Interviewer: What surface does this antibody Fv cover on the putative 6-carboxy-5,6,7,8-tetrahydropterin synthase (queD) of Pyrococcus abyssi?

The target sequence is: MKRVVSIKRRIYWTKEFDSSHFLELEYESKCRRLHGHTYRVEVEIEGEPNEHGMIFDFNHLSELIKTLDHKVIVSEKWVRYEEGYVLIEKNDKLLKLPRSEVVVIDKPNVTAEYIAEWISERILENAGENVREIRVRVWEDPRSYAEITLTLKPQGS

The starting binder is: VH: QVQLVESGGGVVQPGRSLRLSCTASTFVFSSARMHWVRQAPAKGLEWVAAISYDASKKQYADSVEGRFTFSRDNSQDTLYLQLNSLRPEDTAVYYCADIDYENEWYFDYWGQGTMVTVSS VL: AIRMTQSPSSFSASTGDRVTITCRASKGISNYVAWYQQKSGKAPKFLIYKASTLQSGVPSRFSGSGSGTDFTLTINSLQSEDFATYYCQQYYSYPLTFGQGTRVEIT

Predicted complex (target, then binder):
Amino acid sequence: MKRVVSIKRRIYWTKEFDSSHFLELEYESKCRRLHGHTYRVEVEIEGEPNEHGMIFDFNHLSELIKTLDHKVIVSEKWVRYEEGYVLIEKNDKLLKLPRSEVVVIDKPNVTAEYIAEWISERILENAGENVREIRVRVWEDPRSYAEITLTLKPQGS
Amino acid sequence: QVQLVESGGGVVQPGRSLRLSCTASTFVFSSARMHWVRQAPAKGLEWVAAISYDASKKQYADSVEGRFTFSRDNSQDTLYLQLNSLRPEDTAVYYCADIDYENEWYFDYWGQGTMVTVSS
Amino acid sequence: AIRMTQSPSSFSASTGDRVTITCRASKGISNYVAWYQQKSGKAPKFLIYKASTLQSGVPSRFSGSGSGTDFTLTINSLQSEDFATYYCQQYYSYPLTFGQGTRVEIT
């Protein structure tokens, strides 16, 4: 204890989820077609234990990712709502799906970067003042990921 | 934790206008669909309006459509509700409110409200 | 617009009572129902979504049930802090609509 200068604490969590999406692109690409991935999300959170001894509750991460699993992820820009359904119009597609089968994200496209950003924002909404950094990686396949790091300001400036 | 603060309420005569504001003190404002909900004195809750994260889509209750305009300035983390052609039945506390997901329209976070009184 | 009709409008109860509030939708809305608690002079507090899922931090004495058109909020053992007005809300389609409210008063 006397030889310790400081303590830095970080937690790590990971989960896979299966989702479909497509991209809005100006150029021809097979990514414009509806297709699926087994995504892997990695979350790292740095901070101090809260009143319960946790930096962040892993159950919240599990419930968040569960909302994406087995869903079609679409941009809010592409949708209209009709009584229990989501209508999706983009890239010469017209899809009508039950609302429970779709996740609409408030992003202009459904790239790995925007999925990671969306996830990081949901984590931030549930983070206490004890959290200093949130890092999210979203893997579209075994070889590539997008990463978002949120560095949080200390309270009081 | 999200904190929402409404302002701009007051006492006005019928036919006049007010502009309500709502600011967020913490969070990613530009990634949220936002709402106004009102409550007349000693009455229930009434949804008033919704706006998409980029303001490209707006919905209004029939009772206010054509008279109220919802807008947002994401660079200032501020929502505006322009109340035109005010009527006595528009007298209410006005809340801004937030939702968790785009296709889940229940209200997780509420401000404390701002009072609008329309009387002659 | 989808009408949400709550019953009763009000009633009195004692601490420890089981309280049941019902909400009826004018058409089928699956499970797209939320419940709120509101104390006098305060903003509403979110309790339940998807008809039966409790929000984090809501005491387990609260429960919700129903699907389609008929929904119920139950408080199993009423506590002193539970005297309030309760609202149901449909979020199946715009315009979003609330029930008229149910006031739970102490006997």
């Amino acid at each position: 204890m006397k030889r310790v200068v400081s303590i830095k604490r970080r937690i790590y969590w990971t989960k896979e989820f299966d989702s479909s999406h497509f991209l809005e692109l100006e150029y021809e690409s097979k990514c414009r077609r509806l297709h699926g991935h087994t995504y892997r999300v990695e979350v790292e959170i740095e901070g101090e234990p809260n009143e319960h001894g946790m930096i962040f509750d892993f159950n919240h991460l599990s419930e968040l990712i569960k909302t994406l699993d087995h869903k079609v992820i679409v941009s809010e820009k592409w949708v209209r709502y009709e009584e229990g359904y989501v209508l999706i119009e983009k890239n010469d597609k017209l899809l009508k799906l039950p609302r429970s089968e779709v996740v609409v994200i408030d992003k202009p496209n459904v790239t790995a970067e925007y999925i990671a950003e969306w996830i990081s924002e949901r984590i931030l909404e549930n983070a206490g003042e004890n959290v200093r950094e949130i890092r999210v990686r979203v893997w579209e396949d075994p070889r590539s990921y997008a990463e978002i790091t949120l560095t949080l300001k200390p309270q009081g400036s | 934790q999200v904190q929402l603060v409404e302002s701009g309420g007051g006492v006005v005569q019928p036919g006049r206008s007010l502009r309500l504001s709502c600011t967020a003190s913490t969070f990613v404002f530009s990634s949220a669909r936002m709402h106004w909900v009102r409550q007349a004195p000693a009455k229930g809750l009434e949804w008033v309006a919704a706006i998409s994260y980029d303001a490209s889509k707006k919905q209004y209750a029939d009772s206010v459509e054509g008279r109220f305009t919802f807008s947002r300035d994401n660079s200032q983390d501020t929502l505006y509700l322009q109340l035109n052609s005010l009527r006595p039945e528009d007298t209410a506390v006005y809340y801004c409110a937030d939702i968790d997901y785009e296709n889940e329209w229940y209200f997780d976070y509420w401000g404390q409200g701002t009072m609008v009184t329309v009387s002659s | 617009a989808i009408r949400m009709t709550q019953s009763p409008s009000s009633f009195s109860a004692s601490t420890g009572d089981r309280v049941t509030i019902t909400c009826r939708a004018s058409k089928g809305i699956s499970n797209y129902v939320a419940w709120y608690q509101q104390k006098s002079g305060k903003a509403p507090k979110f309790l339940i979504y998807k008809a039966s899922t409790l929000q984090s931090g809501v005491p387990s004495r609260f429960s919700g049930s129903g699907s389609g058109t008929d929904f119920t909020l139950t408080i199993n053992s009423l506590q002193s802090e539970d005297f309030a007005t309760y609202y149901c809300q449909q979020y199946y389609s715009y315009p979003l609509t609330f029930g008229q409210g149910t006031r739970v008063e102490i006997t």

Designer: It covers a patch of helices, strands and loops, where charged target residues such as Glu76, Arg99, Asp106, Glu121 and Glu125 mix with Tyr81, Val104 and Trp118. Numbering is sequential along each chain, with no antibody scheme, and binder residues are marked VH or VL. All structures and binding effects here are computed, and none is measured.

Interviewer: What happens to binding with VH Ser31 to Lys?

Designer: It likely goes down sharply. In CDR-H1, the serine hydrogen-bonds to target Glu121. With lysine there is no reliable model of the complex. Its charge might seem to suit a glutamate, but the long side chain may not fit.

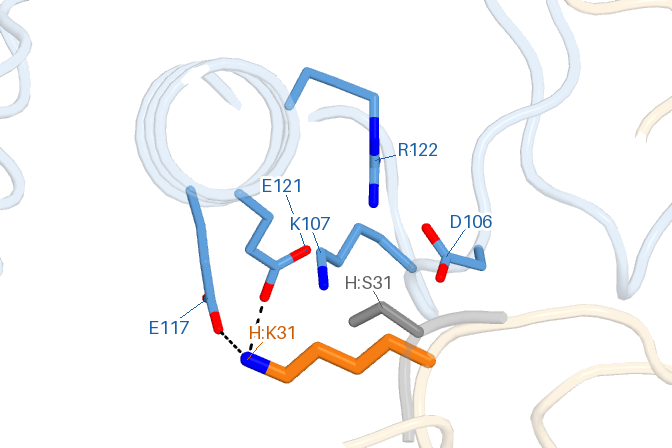
VH Ser31 to Lys, with the old side chain gray, the new one orange, and target residues including Glu121 and Arg122 blue. In every panel, a dashed line is a polar contact in that particular model; some don't hold up in repeat predictions, and the text doesn't count them.

Interviewer: If the running best acquires VH Asn103 to Asp, which way does binding move?

Designer: Far downward, most likely. This CDR-H3 asparagine rests against target Tyr81, Arg99 and Val104 and hydrogen-bonds to the Arg99 backbone. The variant cannot be placed with confidence. Aspartate has a similar shape but adds a charge and cannot donate a side-chain hydrogen bond, which may explain the loss.

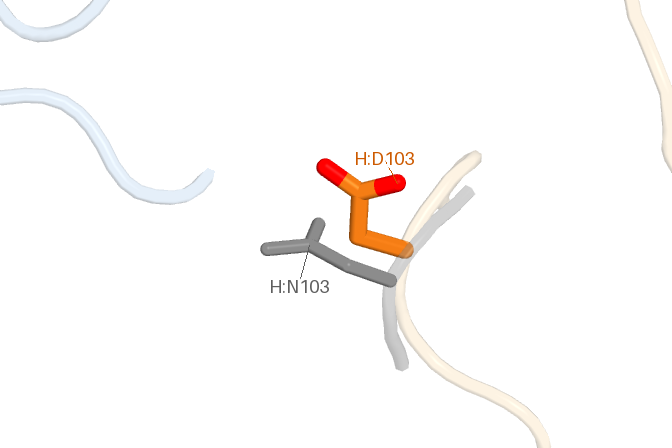
VH Asn103 to Asp, with the old binder laid onto the new pose.

Interviewer: For VH Glu102 to Ser, what is the direction of any change?

Designer: Upward: predicted binding improves, and this becomes the running best. The CDR-H3 glutamate only grazes target Val104. Serine hydrogen-bonds to target Asp106 and, through its backbone, to target Tyr81. A small, neutral side chain plausibly sits better beside an aspartate than another acid does.

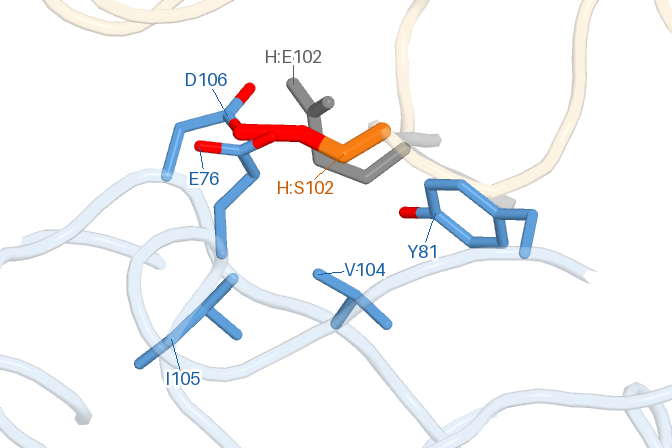
VH Glu102 to Ser, with target residues including Tyr81, Val104 and Asp106.

Interviewer: Following VH Ser102 to Arg, how does the binder compare with the running best?

Designer: It is predicted to bind far worse, so serine stays. Arginine gives up both hydrogen bonds and lies against target Thr67. VH Asn103 gains hydrogen bonds, but VH Lys57 loses its salt bridge to target Glu76. This suggests that the bulky side chain reseats the binder.

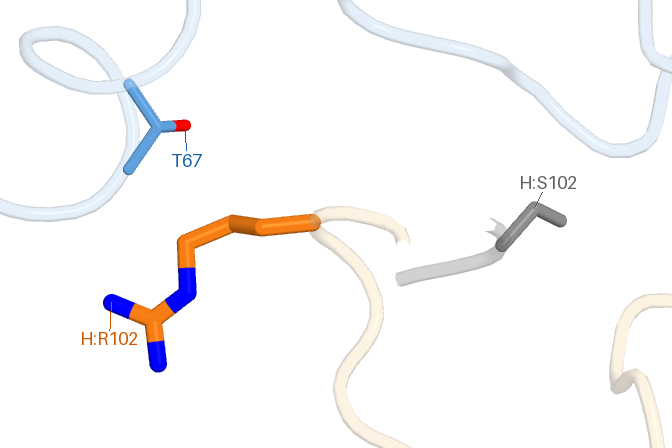
VH Ser102 to Arg beside target Thr67, with the old binder laid onto the new pose.

Interviewer: How does binding shift, if at all, with VH Tyr53 to Asn, VH Tyr101 to Leu and VL Tyr92 to Phe together?

Designer: It shifts far downward in the prediction. Beforehand, VH Tyr53 in CDR-H2 touches target Glu76, Asp106 and Lys107, VH Tyr101 in CDR-H3 meets target Trp118 and Arg122, and VL Tyr92 in CDR-L3 covers target Glu83 and Gly84. Afterward, no dependable pose emerges. Losing two aromatic rings may cost packing, but the step isolates no single replacement.

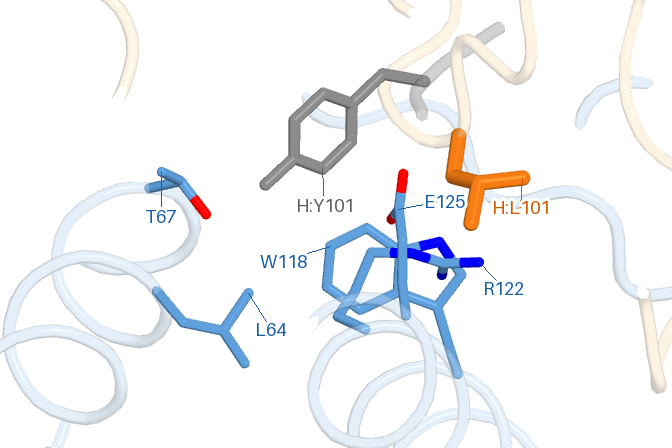
VH Tyr101 to Leu, with target residues including Thr67, Trp118 and Arg122.

Interviewer: What happens with VH Ser31 to Gln?

Designer: Binding likely falls a long way. Glutamine loses the hydrogen bond to target Glu121 and merely brushes target Asp106 and Lys107. Some contacts form elsewhere, but VH Lys57 loses its hydrogen bond to the target Glu76 backbone. As with lysine, length may be the trouble.

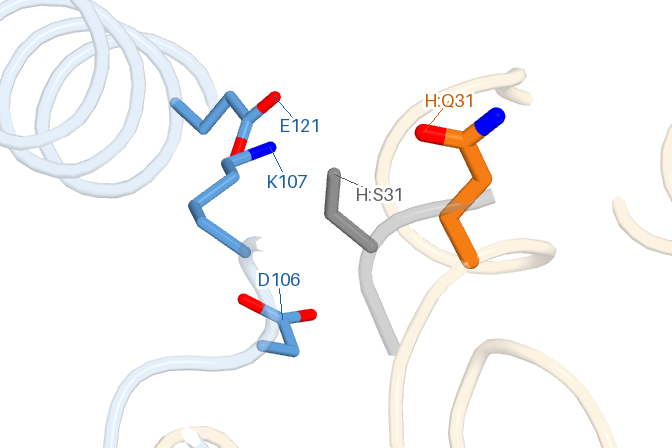
VH Ser31 to Gln, with target Asp106, Lys107 and Glu121.

Interviewer: Suppose the running best acquires VH Thr26 to Ser, VH Ala32 to Tyr and VL Tyr92 to Trp. Which way does binding move?

Designer: Slightly upward, most likely, and all three are carried forward. In CDR-H1, VH Ala32 hardly reaches target Asp106, whereas tyrosine hydrogen-bonds to the target Glu121 backbone and leans on target Arg122 and Glu125. VH Ser26 skims target Leu124 and Glu125, where threonine has no steady contact. VL Trp92 keeps the packing on target Glu83 and Gly84 and the bond from its own backbone to target Arg99. The new tyrosine changes the contacts most visibly, but the credit belongs to the group.

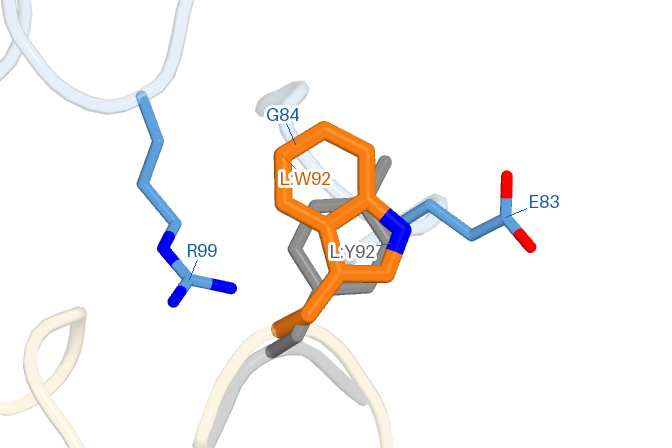
VL Tyr92 to Trp, with target Glu83, Gly84 and Arg99.

Interviewer: For VH Trp105 to Tyr with VL Trp92 to Tyr, what is the direction of any change?

Designer: Downward: modelled binding deteriorates greatly. VH Trp105 in CDR-H3 lies against target Tyr81 and Arg99, and VL Trp92 against target Glu83 and Gly84. The variant has no trustworthy pose. Earlier designs accommodate VL Tyr92, so suspicion falls on the smaller ring at VH position 105, though that replacement is not seen alone.

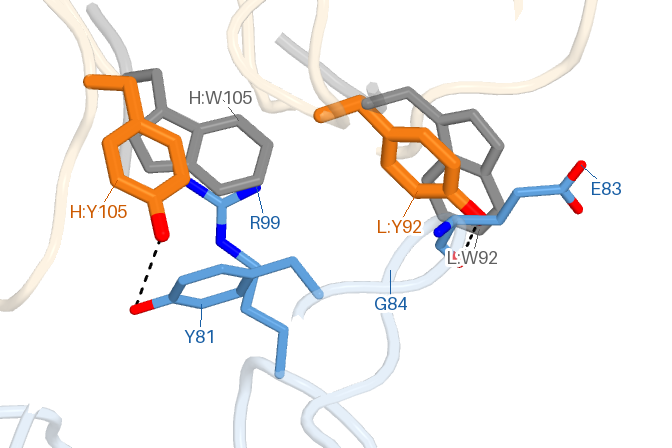
VL Trp92 to Tyr and VH Trp105 to Tyr, with target Tyr81, Glu83, Gly84 and Arg99.

Interviewer: Following VH Tyr101 to Gln, how does the binder compare?

Designer: It is expected to bind comparably, and the running best stands. Tyrosine packs against target Thr67 and Trp118, while glutamine makes only faint contact with those and target Val103. Apparently this ring's packing contributes little.

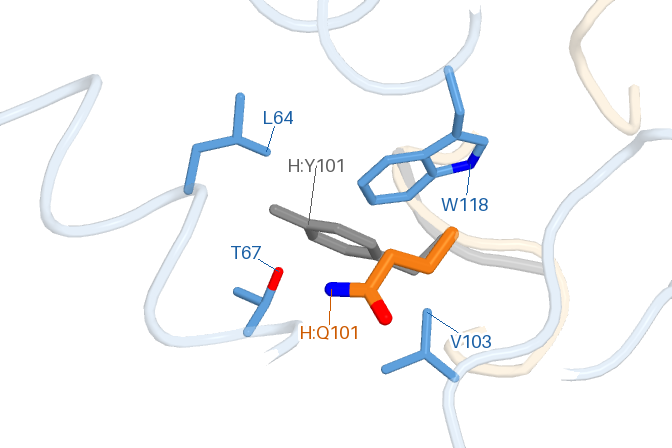
VH Tyr101 to Gln, with target Leu64, Thr67, Val103 and Trp118.

Interviewer: Can you tell me how binding shifts, if at all, with VH Ser31 to Asn?

Designer: It is predicted to shift steeply downward. Asparagine still hydrogen-bonds to target Glu121 and now touches target Asp106, but the serine's backbone bond to target Arg122 disappears. Neighbouring VH Tyr32 loses its hold on target Arg122 and the Glu121 backbone. Despite new contacts elsewhere, even modest extra bulk seems to disturb this loop.

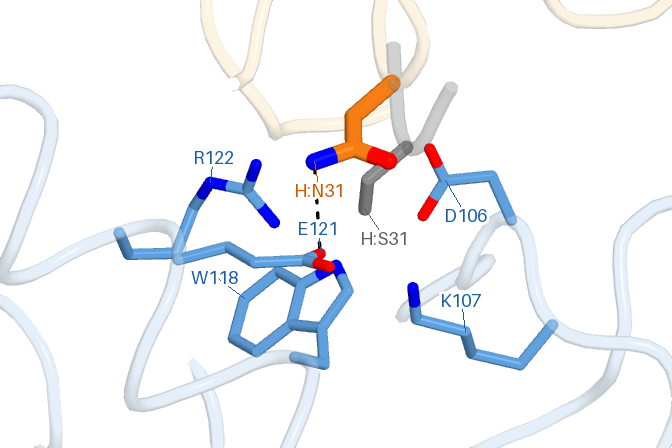
VH Ser31 to Asn, with target residues including Asp106, Glu121 and Arg122.

Interviewer: What happens to binding with VH Asp98 to Lys?

Designer: It likely goes up, giving a new running best. The CDR-H3 aspartate sits near the like charge of target Glu125, and lysine forms a salt bridge there instead. Turning repulsion into attraction seems to outweigh the loss of the VH Ser102 hydrogen bonds and of VH Tyr32 packing on that glutamate.

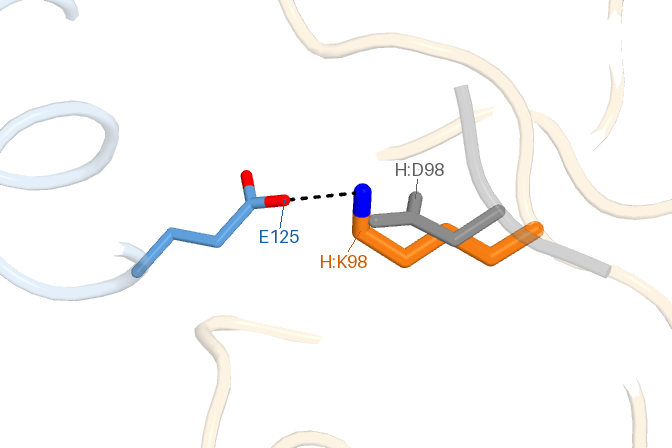
VH Asp98 to Lys, with target Glu125.

Interviewer: If that design acquires VH Asp100 to Ser, where does binding move?

Designer: Upward, most likely, and the replacement is kept. This CDR-H3 aspartate has no lasting target contact. Serine hydrogen-bonds to target Glu125 and, through its backbone, to target Arg122. VH Tyr32 also settles against target Glu121 and Glu125, though it loses a hydrogen bond to the latter, and VH Ser102 regains target Asp106. Removing another negative charge probably helps the loop approach this acidic surface.

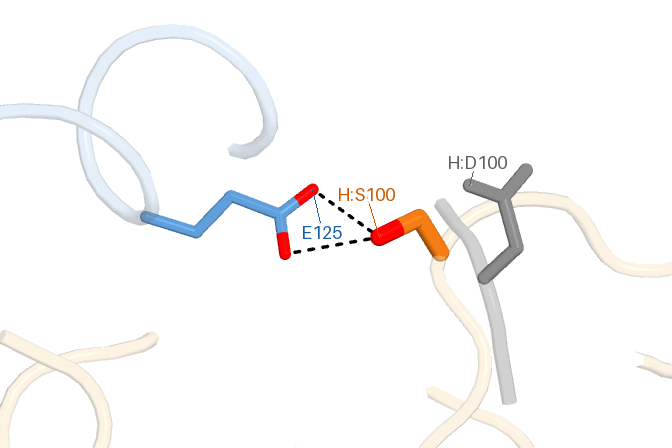
VH Asp100 to Ser, with target Glu125.

Interviewer: For VL Trp92 to Lys, what is the direction of any change?

Designer: Essentially none is predicted, so tryptophan stays. Lysine keeps the packing on target Glu83 and its own backbone bond to target Arg99, while trading contact with target Gly84 for a salt bridge to Glu83. The gains and losses may cancel.

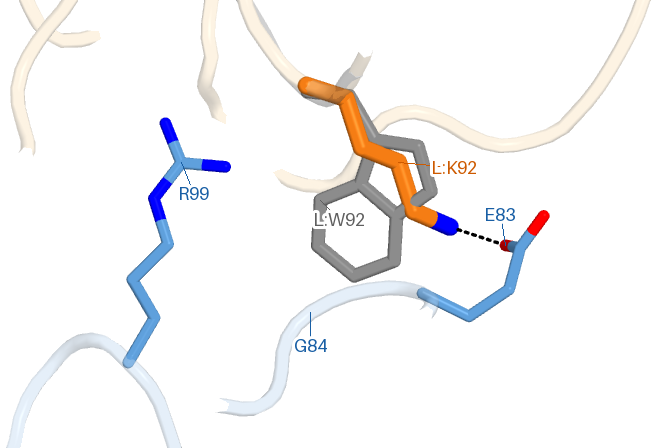
VL Trp92 to Lys, with target Glu83, Gly84 and Arg99.

Interviewer: Following VH Val28 to Asn, how does the binder compare with the running best?

Designer: It is computed to bind far worse. Both residues rest against target Glu121 from CDR-H1, and asparagine even adds a hydrogen bond, so the local contacts do not explain the drop. The cost may be indirect, since VH Tyr32 loses its packing on target Glu121 and its bond to that residue's backbone.

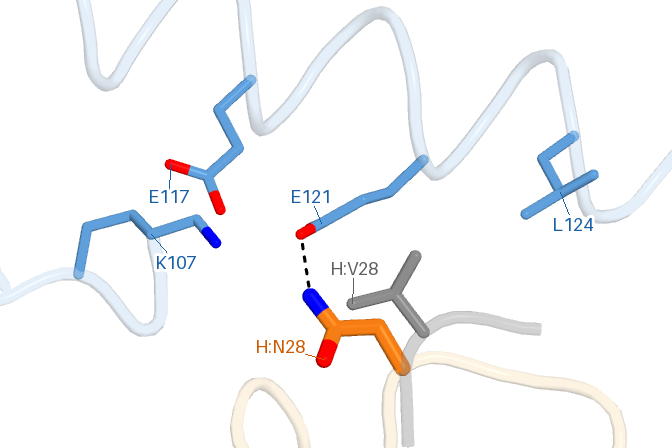
VH Val28 to Asn, with target Lys107, Glu117, Glu121 and Leu124.

Interviewer: Which design ranks best overall?

Designer: The one combining VH Thr26 to Ser, VH Ala32 to Tyr, VH Asp98 to Lys, VH Asp100 to Ser, VH Glu102 to Ser and VL Tyr92 to Trp. It is predicted to bind far better than the start, with a confidently modelled interface.

Its sequence is: VH: QVQLVESGGGVVQPGRSLRLSCTASSFVFSSYRMHWVRQAPAKGLEWVAAISYDASKKQYADSVEGRFTFSRDNSQDTLYLQLNSLRPEDTAVYYCAKISYSNEWYFDYWGQGTMVTVSS VL: AIRMTQSPSSFSASTGDRVTITCRASKGISNYVAWYQQKSGKAPKFLIYKASTLQSGVPSRFSGSGSGTDFTLTINSLQSEDFATYYCQQYWSYPLTFGQGTRVEIT

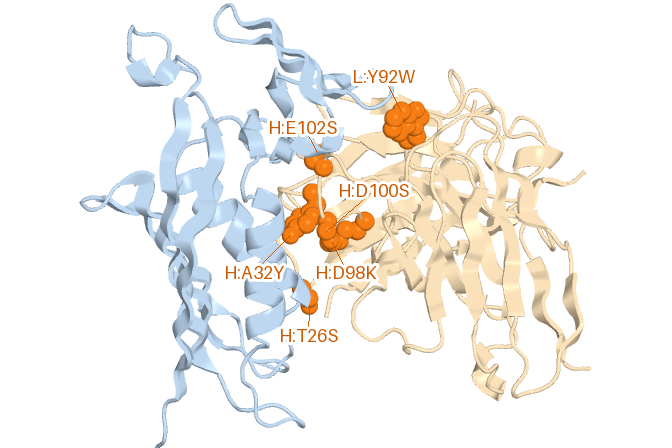
The whole final complex, with the target pale blue, the binder pale orange and side chains that differ from the start as orange spheres.

Interviewer: So what does this target want from a binder?

Designer: The predictions favor a less acidic CDR-H3 facing target Glu125 and Asp106: a positive VH Lys98, with small hydroxyl side chains at VH Ser100 and VH Ser102. They favor keeping the neutral amide of VH Asn103 and probably the broad ring of VH Trp105 against target Tyr81 and Arg99. Around target Glu121, they favor nonpolar VH Val28 and small VH Ser31, with VH Tyr32 supported only as part of a group.

There is more freedom at VH position 101, where glutamine roughly matches tyrosine, and at VL position 92, where lysine roughly matches tryptophan. The predictions argue against enlarging VH Ser31, and against asparagine at VH position 28, arginine at VH position 102 and aspartate at VH position 103.